# Mutating a minibinder against a MarR family regulator

The target was a MarR family transcriptional regulator from *Aliidongia*.

Target sequence: MSSFDLQRYLPYLLNRAAIRITEAFQRELRKDDLTVVMWRVLAVLWHDRAMRLGALAEATTIEVSTLSRLVTSMQMRGLVSRTRCAEDARAVEVDLTDEGRAIAARIVPLALDYEATAIAGMSSEDGDALRRLLVRLYDNLSGLPEPPDSAEQV

Starting binder sequence: MNIDYENITVEQMIEIMDKYKNGSPEGKKQQKKLKKAVKALGVEEGPYDDFEEAPDEDMYLLINSLVKKSKDPKYKKAKTVKELVKLQLSQ

Predicted starting complex, target first:
């Protein structure tokens, strides 16, 4: 019977690390009245440009009804805009406004600084390994939601 | 207090938020009515009604953002909260 060692227990380690990383960045986001989830939306639109709501939900890993509510609040703040898709008038595309783009551009360097702080002292090899192992851990934990368009159906 | 929340002014919004942040019971009641009025502006946006209403917890963040924007010269011509939101959406 193996002994339980909390200091080596991966869920314990992962939770403490995630809280620490998120707390520091979240404080910076609050200066712009943003949540981390709002930032994920800004970051995806910064990278990919206009997207339909379903594609945005997939890219952000946010449940679609939750994302719909979030986009409404972000639109009211002038961070994103909604337009009906030319191909299907019932479909809506979401994109950054000029203000949303300016905010995202300012925050990206901060996000990278916090990541760099979190991995300070790690070699490039160790940093790459950490990313690969976290992805593998995530993939081993089947049962997390997958986008409807994924090749792996739930 | 005789506040027309449908046409609430930027100055009234700022005053309500100052009272609220100072812990005033009146400010707390007025802040709730302010949130409802601002949320209604989003619902009345028109052809984009296939999106769900914004969550109540986001309304505080939105109002804080509007207070900050009201101090920006770009938005200074807006006298009501409705006008301020409309200027923001017309980017």
């Amino acid at each position: 019977m193996s002994s339980f060692d909390l200091q080596r227990y991966l869920p314990y380690l992962l939770n403490r690390a995630a809280i620490r990383i998120t707390e520091a960045f979240q404080r910076e986001l609050r200066k712009d009245d943003l949540t981390v989830v709002m930032w994920r939306v800004l970051a995806v639109l910064w990278h990919d440009r206009a997207m339909r709501l379903g594609a945005l939900a997939e890219a952000t890993t946010i449940e679609v009804s939750t994302l719909s509510r979030l986009v409404t609040s972000m639109q009211m703040r002038g961070l994103v805009s909604r337009t009906r898709c030319a191909e299907d008038a019932r479909a809506v595309e979401v994109d950054l406004t000029d203000e949303g783009r300016a905010i995202a551009a300012r925050i990206v360097p901060l996000a990278l600084d916090y990541e760099a702080t979190a991995i300070a002292g790690m070699s490039s090899e160790d940093g790459d390994a950490l990313r690969r192992l976290l992805v593998r851990l995530y993939d081993n934990l089947s049962g997390l939601p997958e986008p409807p368009d994924s090749a792996e159906q739930v | 207090m005789n506040i027309d929340y449908e046409n609430i002014t930027v100055e009234q919004m700022i005053e309500i938020m100052d009272k609220y942040k100072n812990g005033s019971p009146e400010g707390k009641k007025q802040q709730k009515k302010l949130k409802k009025a601002v949320k209604a502006l989003g619902v009345e946006e028109g052809p984009y009604d296939d999106f769900e209403e914004a969550p109540d917890e986001d309304m505080y963040l939105l109002i804080n953002s509007l207070v900050k924007k009201s101090k920006d010269p770009k938005y200074k011509k807006a006298k009501t909260v409705k006008e301020l939101v409309k200027l923001q959406l017309s980017q």

All structures and changes in binding were computed predictions, and none was checked by experiment.

## Round 1

The mutations L62I, K68Y and Q88N altered helices 3 and 4 of the starting design, which had no reliable placement on the target and thus no assignable contacts. Under these mutations, predicted binding was worse, and the starting design remained the incumbent. The variant could not be placed either, so contacts offered no explanation.

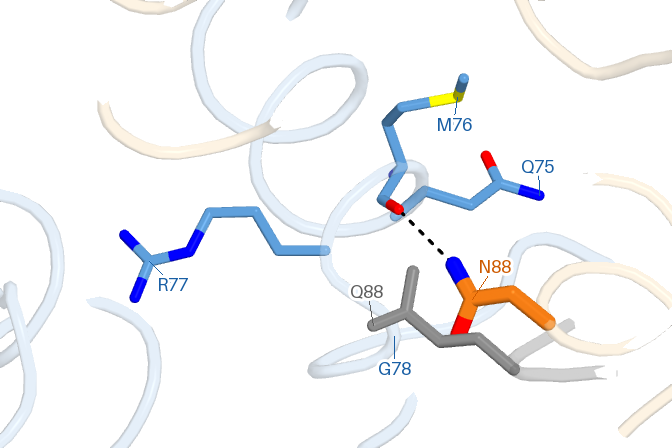
Q88N is shown with the old side chain in gray, the new one in orange, and target Gln75, Met76, Arg77 and Gly78 in blue. Dashes in these pictures mark polar contacts in a single prediction; the text counts only contacts that most of the models share.

## Round 2

Q31E and G42V in helix 2 accompanied E53R in a loop, again with no known prior contacts. This binder was expected to bind more avidly than the incumbent, and replaced it.

Binder Val42 rested against target Met76 and binder Arg53 against target Arg69, while binder Glu31 had no lasting partner. Valine plausibly gave the methionine a nonpolar surface that glycine lacked, although no mutation was tested alone.

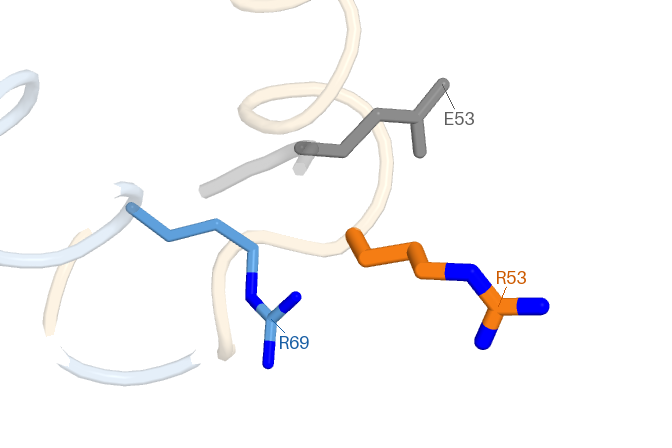
E53R is shown beside target Arg69, with the old binder superimposed on the new pose.

## Round 3

D49E, A54V and P55G all fell in the binder's loop. Ala54 had grazed target Arg69, and the other two had made no persistent contact. The modelled interaction benefited greatly, and all three mutations were carried forward.

Binder Val54 now leaned on target Ser73, while Glu49 and Gly55 had no regular partners. Binder Tyr48 exchanged a hydrogen bond to target Gln75 for packing against Gln75 and Met76, and binder Phe51 moved from target Ser73 to Met76. Together, the mutations may have let the loop settle more closely around that methionine.

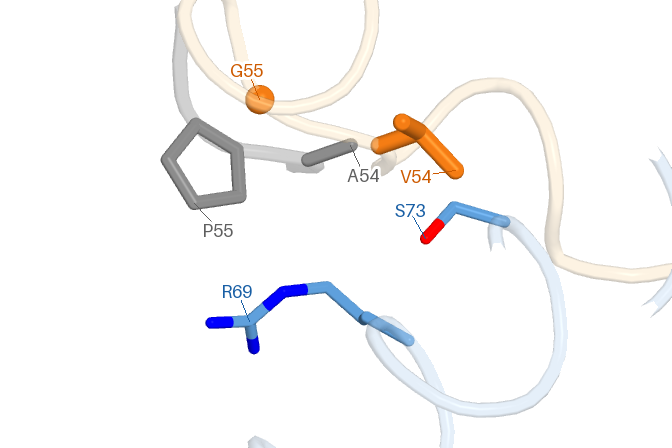
A54V and P55G are shown with target Arg69 and Ser73.

## Round 4

This round combined D50Q, L61R and K68H. Binder Asp50 had hydrogen-bonded to target Ser68 and Thr72, and Leu61 had lain against target Asp33 and Met38. Binder Lys68 had formed a salt bridge with target Asp33 and a hydrogen bond to the backbone of target Lys31.

Judged against the incumbent, the variant's predicted hold was far looser, and it was discarded. No dependable binding mode remained. Histidine, shorter than lysine and mostly neutral, probably could not maintain the salt bridge, though any of the changes could have contributed.

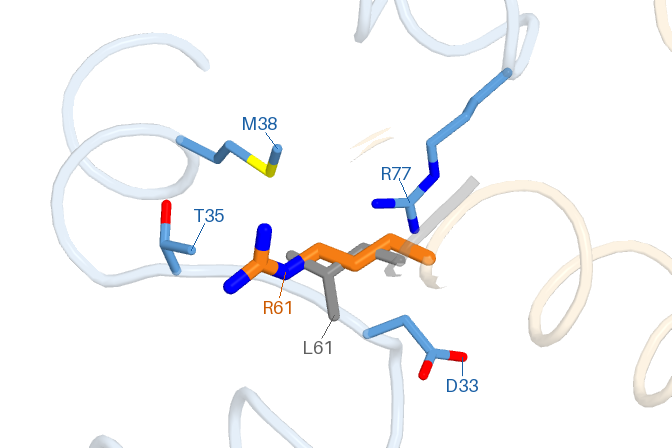
L61R is shown with target Asp33, Thr35, Met38 and Arg77.

## Round 5

Y48T, L61V and L62E changed three packing residues of the binder. Tyr48 had touched target Thr72, Gln75 and Met76; Leu61, target Asp33 and Met38; and Leu62, target Met76 and Arg77. The variant was predicted to lose much of its affinity, so the incumbent stayed.

Its position on the target became uncertain. Shrinking two side chains and putting a charge beside target Met76 likely removed too much nonpolar contact.

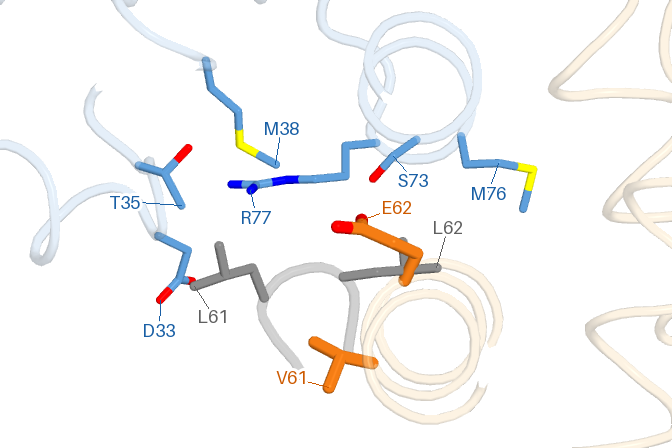
L62E and L61V are shown with target residues including Asp33, Met38, Met76 and Arg77.

## Round 6

Next came F51L, R53G and L62I. Binder Phe51 had contacted target Thr72 and Met76, Arg53 target Arg69, and Leu62 target Met76 and Arg77. Benchmarked against the incumbent, the variant ranked far lower for predicted binding and was dropped.

The binder shifted: Leu51 met target Thr72 and Ser73, Gly53 had no partner, and Tyr48 lost its packing. Binder Ile62 kept leucine's partners, suggesting, without proving, that the trouble lay in the loop.

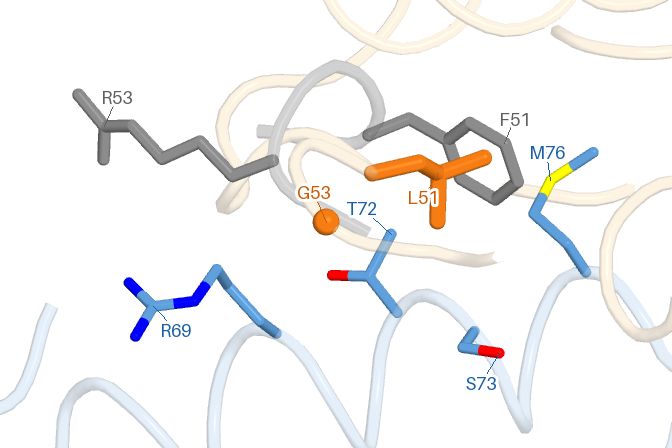
F51L and R53G are shown with target Arg69, Thr72, Ser73 and Met76.

## Round 7

L61I, L62K, K68N and K69M all altered binder helix 3. The leucines had covered target Asp33, Met38, Met76 and Arg77, while binder Lys68 and Lys69 had formed salt bridges with target Asp33 and Glu99, respectively. Under these mutations, computed binding was far worse, and the incumbent stood.

No trustworthy complex emerged. Neutral replacements could not form those salt bridges, and a lysine at position 62 was probably a poor neighbor for target Met76.

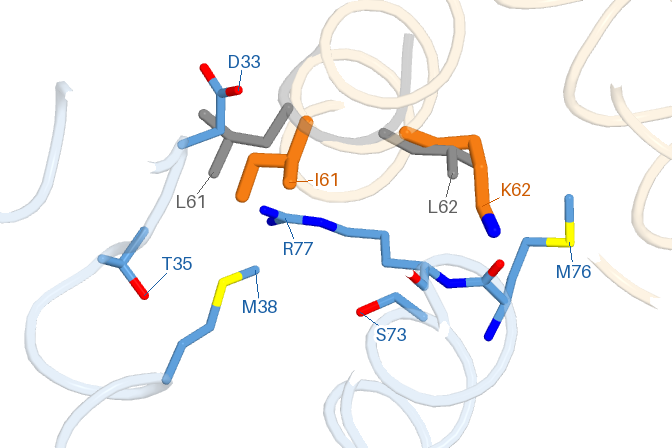
L61I and L62K are overlaid on the earlier pose, near target Asp33, Met38, Met76 and Arg77.

## Round 8

D50S, F51R and L62I replaced the binder aspartate that bonded to target Ser68 and Thr72, and two nonpolar residues touching target Met76. This binder was expected to bind far less avidly than the incumbent and was set aside.

It could not be positioned with confidence. Since isoleucine had preserved the contacts of position 62 in round 6, serine's shorter reach and arginine's charge seemed likelier causes.

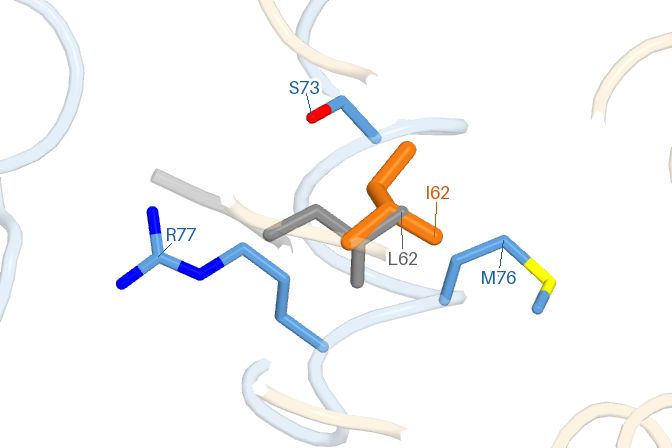
L62I is shown with target Ser73, Met76 and Arg77.

## Round 9

The mutations were V42D, F51L and V54E. Binder Val42 had touched target Met76, Phe51 target Thr72 and Met76, and Val54 target Ser73. The predicted interaction suffered severely, leaving the incumbent in place.

The variant had no well-defined binding mode. Carboxylates are costly to strip of water, so they probably suited these packing sites poorly.

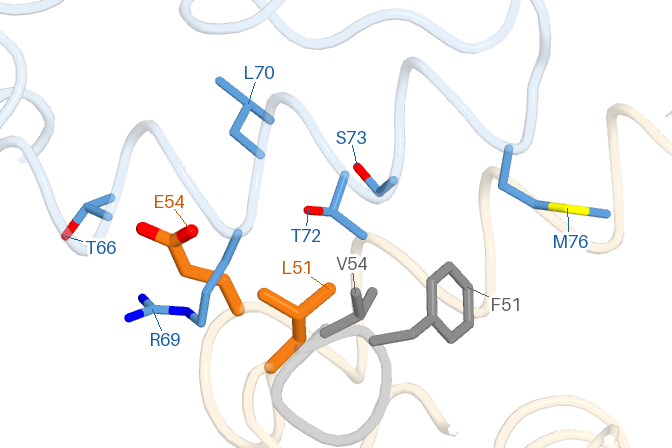
F51L and V54E are overlaid on the earlier pose, near target Arg69, Thr72, Ser73 and Met76.

## Round 10

Y48L and F51S were joined by Q88V. Both binder rings had rested on target Thr72 and Met76, and binder Gln88 had hydrogen-bonded to the backbone of target Met76 and Arg77. The variant's modelled hold was far looser than the incumbent's, and it was not kept.

Its placement was unreliable. Losing both aromatic surfaces, along with an amide whose hydrogen bonds valine could not replace, may have left too little to grip this patch.

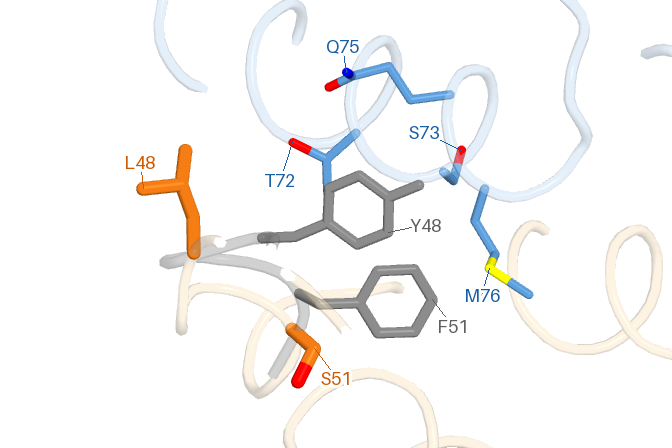
Y48L and F51S are overlaid on the earlier pose, with target Thr72, Ser73, Gln75 and Met76.

## Round 11

F51H, L61W and Q88Y each introduced a different ring. Binder Phe51 and Gln88 had both contacted target Met76, and Leu61 had met target Asp33 and Met38. The variant lost a great deal of computed affinity, and the incumbent was retained.

No credible arrangement was found. Tryptophan and tyrosine may have been too bulky for their sites, and histidine too polar for phenylalanine's role.

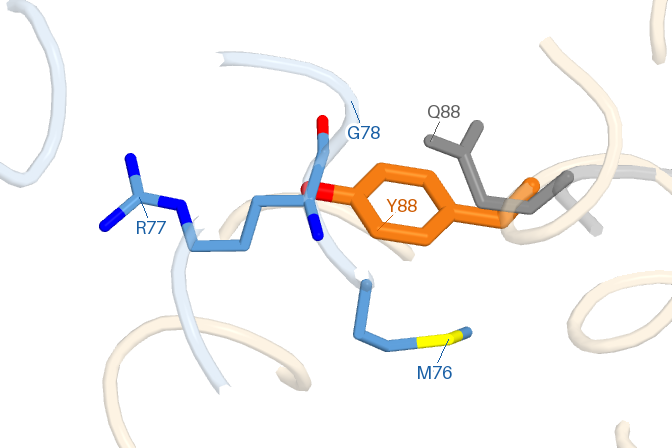
Q88Y is overlaid on the earlier pose, with target Met76, Arg77 and Gly78.

## Round 12

This round brought E57R, L62K and K68R. Binder Glu57 had only brushed target Thr35, whereas Leu62 had nestled against target Met76 and Arg77, and Lys68 had paired with target Asp33. The variant ranked far below the incumbent for predicted binding and was rejected.

Its contacts could not be assigned. K68R preserved the charge, so a plausible suspect was L62K: every variant with a charge at position 62 had fared badly, though always alongside other mutations.

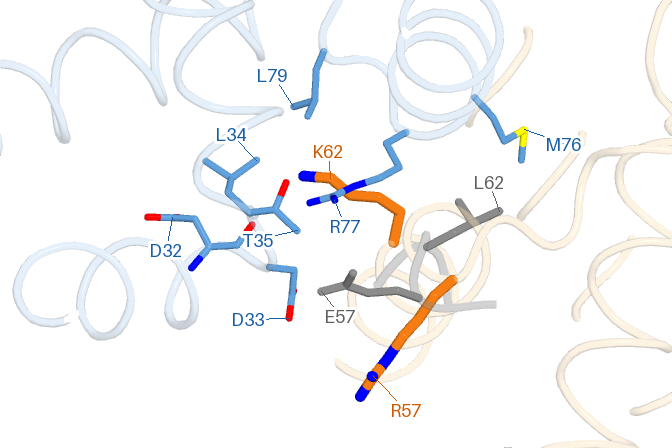
L62K and E57R are overlaid on the earlier pose, near target Asp33, Thr35, Met76 and Arg77.

## Round 13

E57L, D58E and L89F came together. Binder Glu57 had skimmed target Thr35, Asp58 had lightly touched target Met38, Leu70 and Ser73, and Leu89 had lain against target Met76. Under these mutations, predicted binding was worse, and the incumbent stayed.

Binder Glu58 formed a salt bridge with target Arg69 and pressed on Ser73, Phe89 still met target Met76, and Leu57 had no stable contact. Elsewhere, binder Phe51 and Gln88 lost their packing against target Met76, and binder Arg53 approached the like charge of target Arg69. These mixed changes did not clearly explain the result.

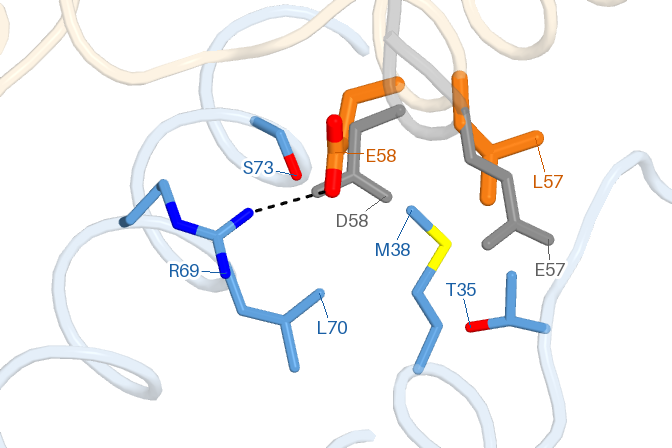
D58E and E57L are shown with target Thr35, Met38, Arg69, Leu70 and Ser73.

## Round 14

The mutations were K35L, A40S, E57Q and L89I. Binder Lys35 and Ala40 had lacked regular partners, Glu57 had grazed target Thr35, and Leu89 had touched target Met76. This binder was expected to bind more avidly than the incumbent and took its place.

None of the new side chains consistently touched the target. Binder Glu49 gained a backbone hydrogen bond with target Thr72, and binder Arg53 bonded to the backbone of target Ser65. The Glu49 bond, the like-charge approach and the lost Met76 packing all appeared in round 13 too, so they could not explain the opposite outcomes. The Ser65 bond may have helped, but the mutations presumably acted indirectly.

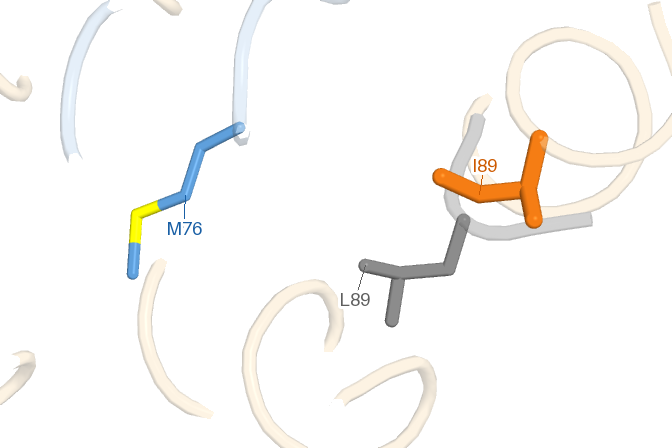
L89I is shown with target Met76.

## Round 15

This round combined V43R, E49Q, D58H and Q88W. Binder Val43 had brushed target Met76, and Glu49 had made its backbone bond with target Thr72. In this incumbent, Asp58 had formed a salt bridge with target Arg69, and Gln88 had bonded to the backbone of target Met76. The computed interaction suffered greatly, and the variant was discarded.

No convincing complex remained. Histidine probably forfeited the salt bridge, and tryptophan may not have fitted glutamine's site.

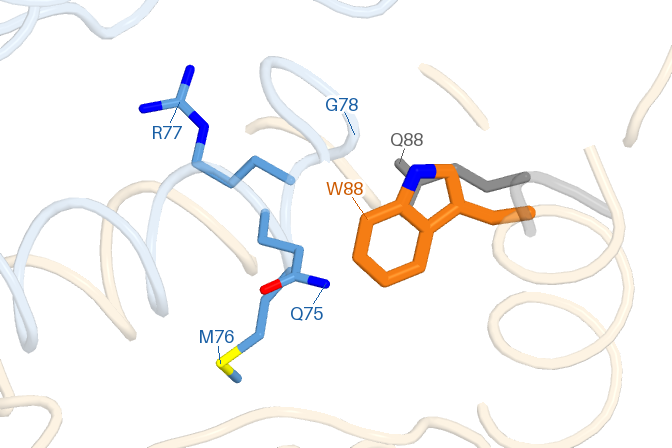
Q88W is shown with target Gln75, Met76, Arg77 and Gly78.

## What the predictions favored

The best design came from round 14 and carried Q31E, K35L, A40S, G42V, D49E, E53R, A54V, P55G, E57Q and L89I. It had a confidently modelled interface and was predicted to bind far better than the start.

Final binder sequence: MNIDYENITVEQMIEIMDKYKNGSPEGKKQEKKLLKAVKSLVVEEGPYEDFERVGDQDMYLLINSLVKKSKDPKYKKAKTVKELVKLQISQ

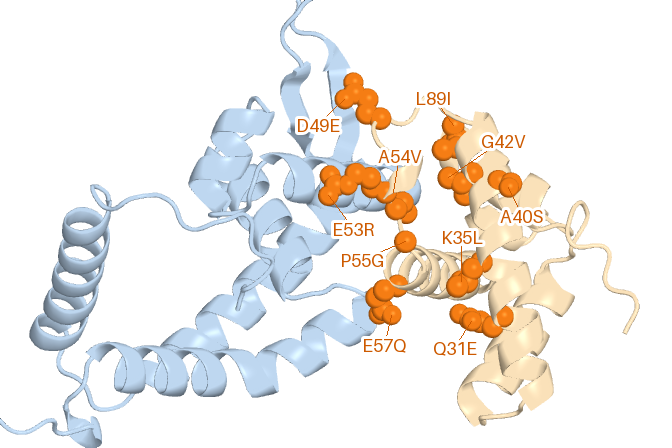
The final complex is shown with the target in pale blue, the binder in pale orange, and side chains that differ from the start as orange spheres.

The predictions favored nonpolar or aromatic side chains around target Met76, supplied by binder Val42, Tyr48, Val54 and Leu62, with Leu61 covering target Asp33 and Met38. Complementary charges flanked this patch: binder Asp58, Lys68 and Lys69 paired with target Arg69, Asp33 and Glu99, respectively. Hydrogen bonds ran from binder Asp50 to target Ser68, and from binder Arg53 and Gln88 to the target backbone.

The predictions argued against charges at binder positions 42, 54, 61 and 62, against removing the salt bridges, and against shrinking Tyr48 or replacing Gln88. Every variant that replaced binder Phe51 also fared badly, although that ring was not among the final contacts. Because mutations always came in groups, each of these preferences remained an inference.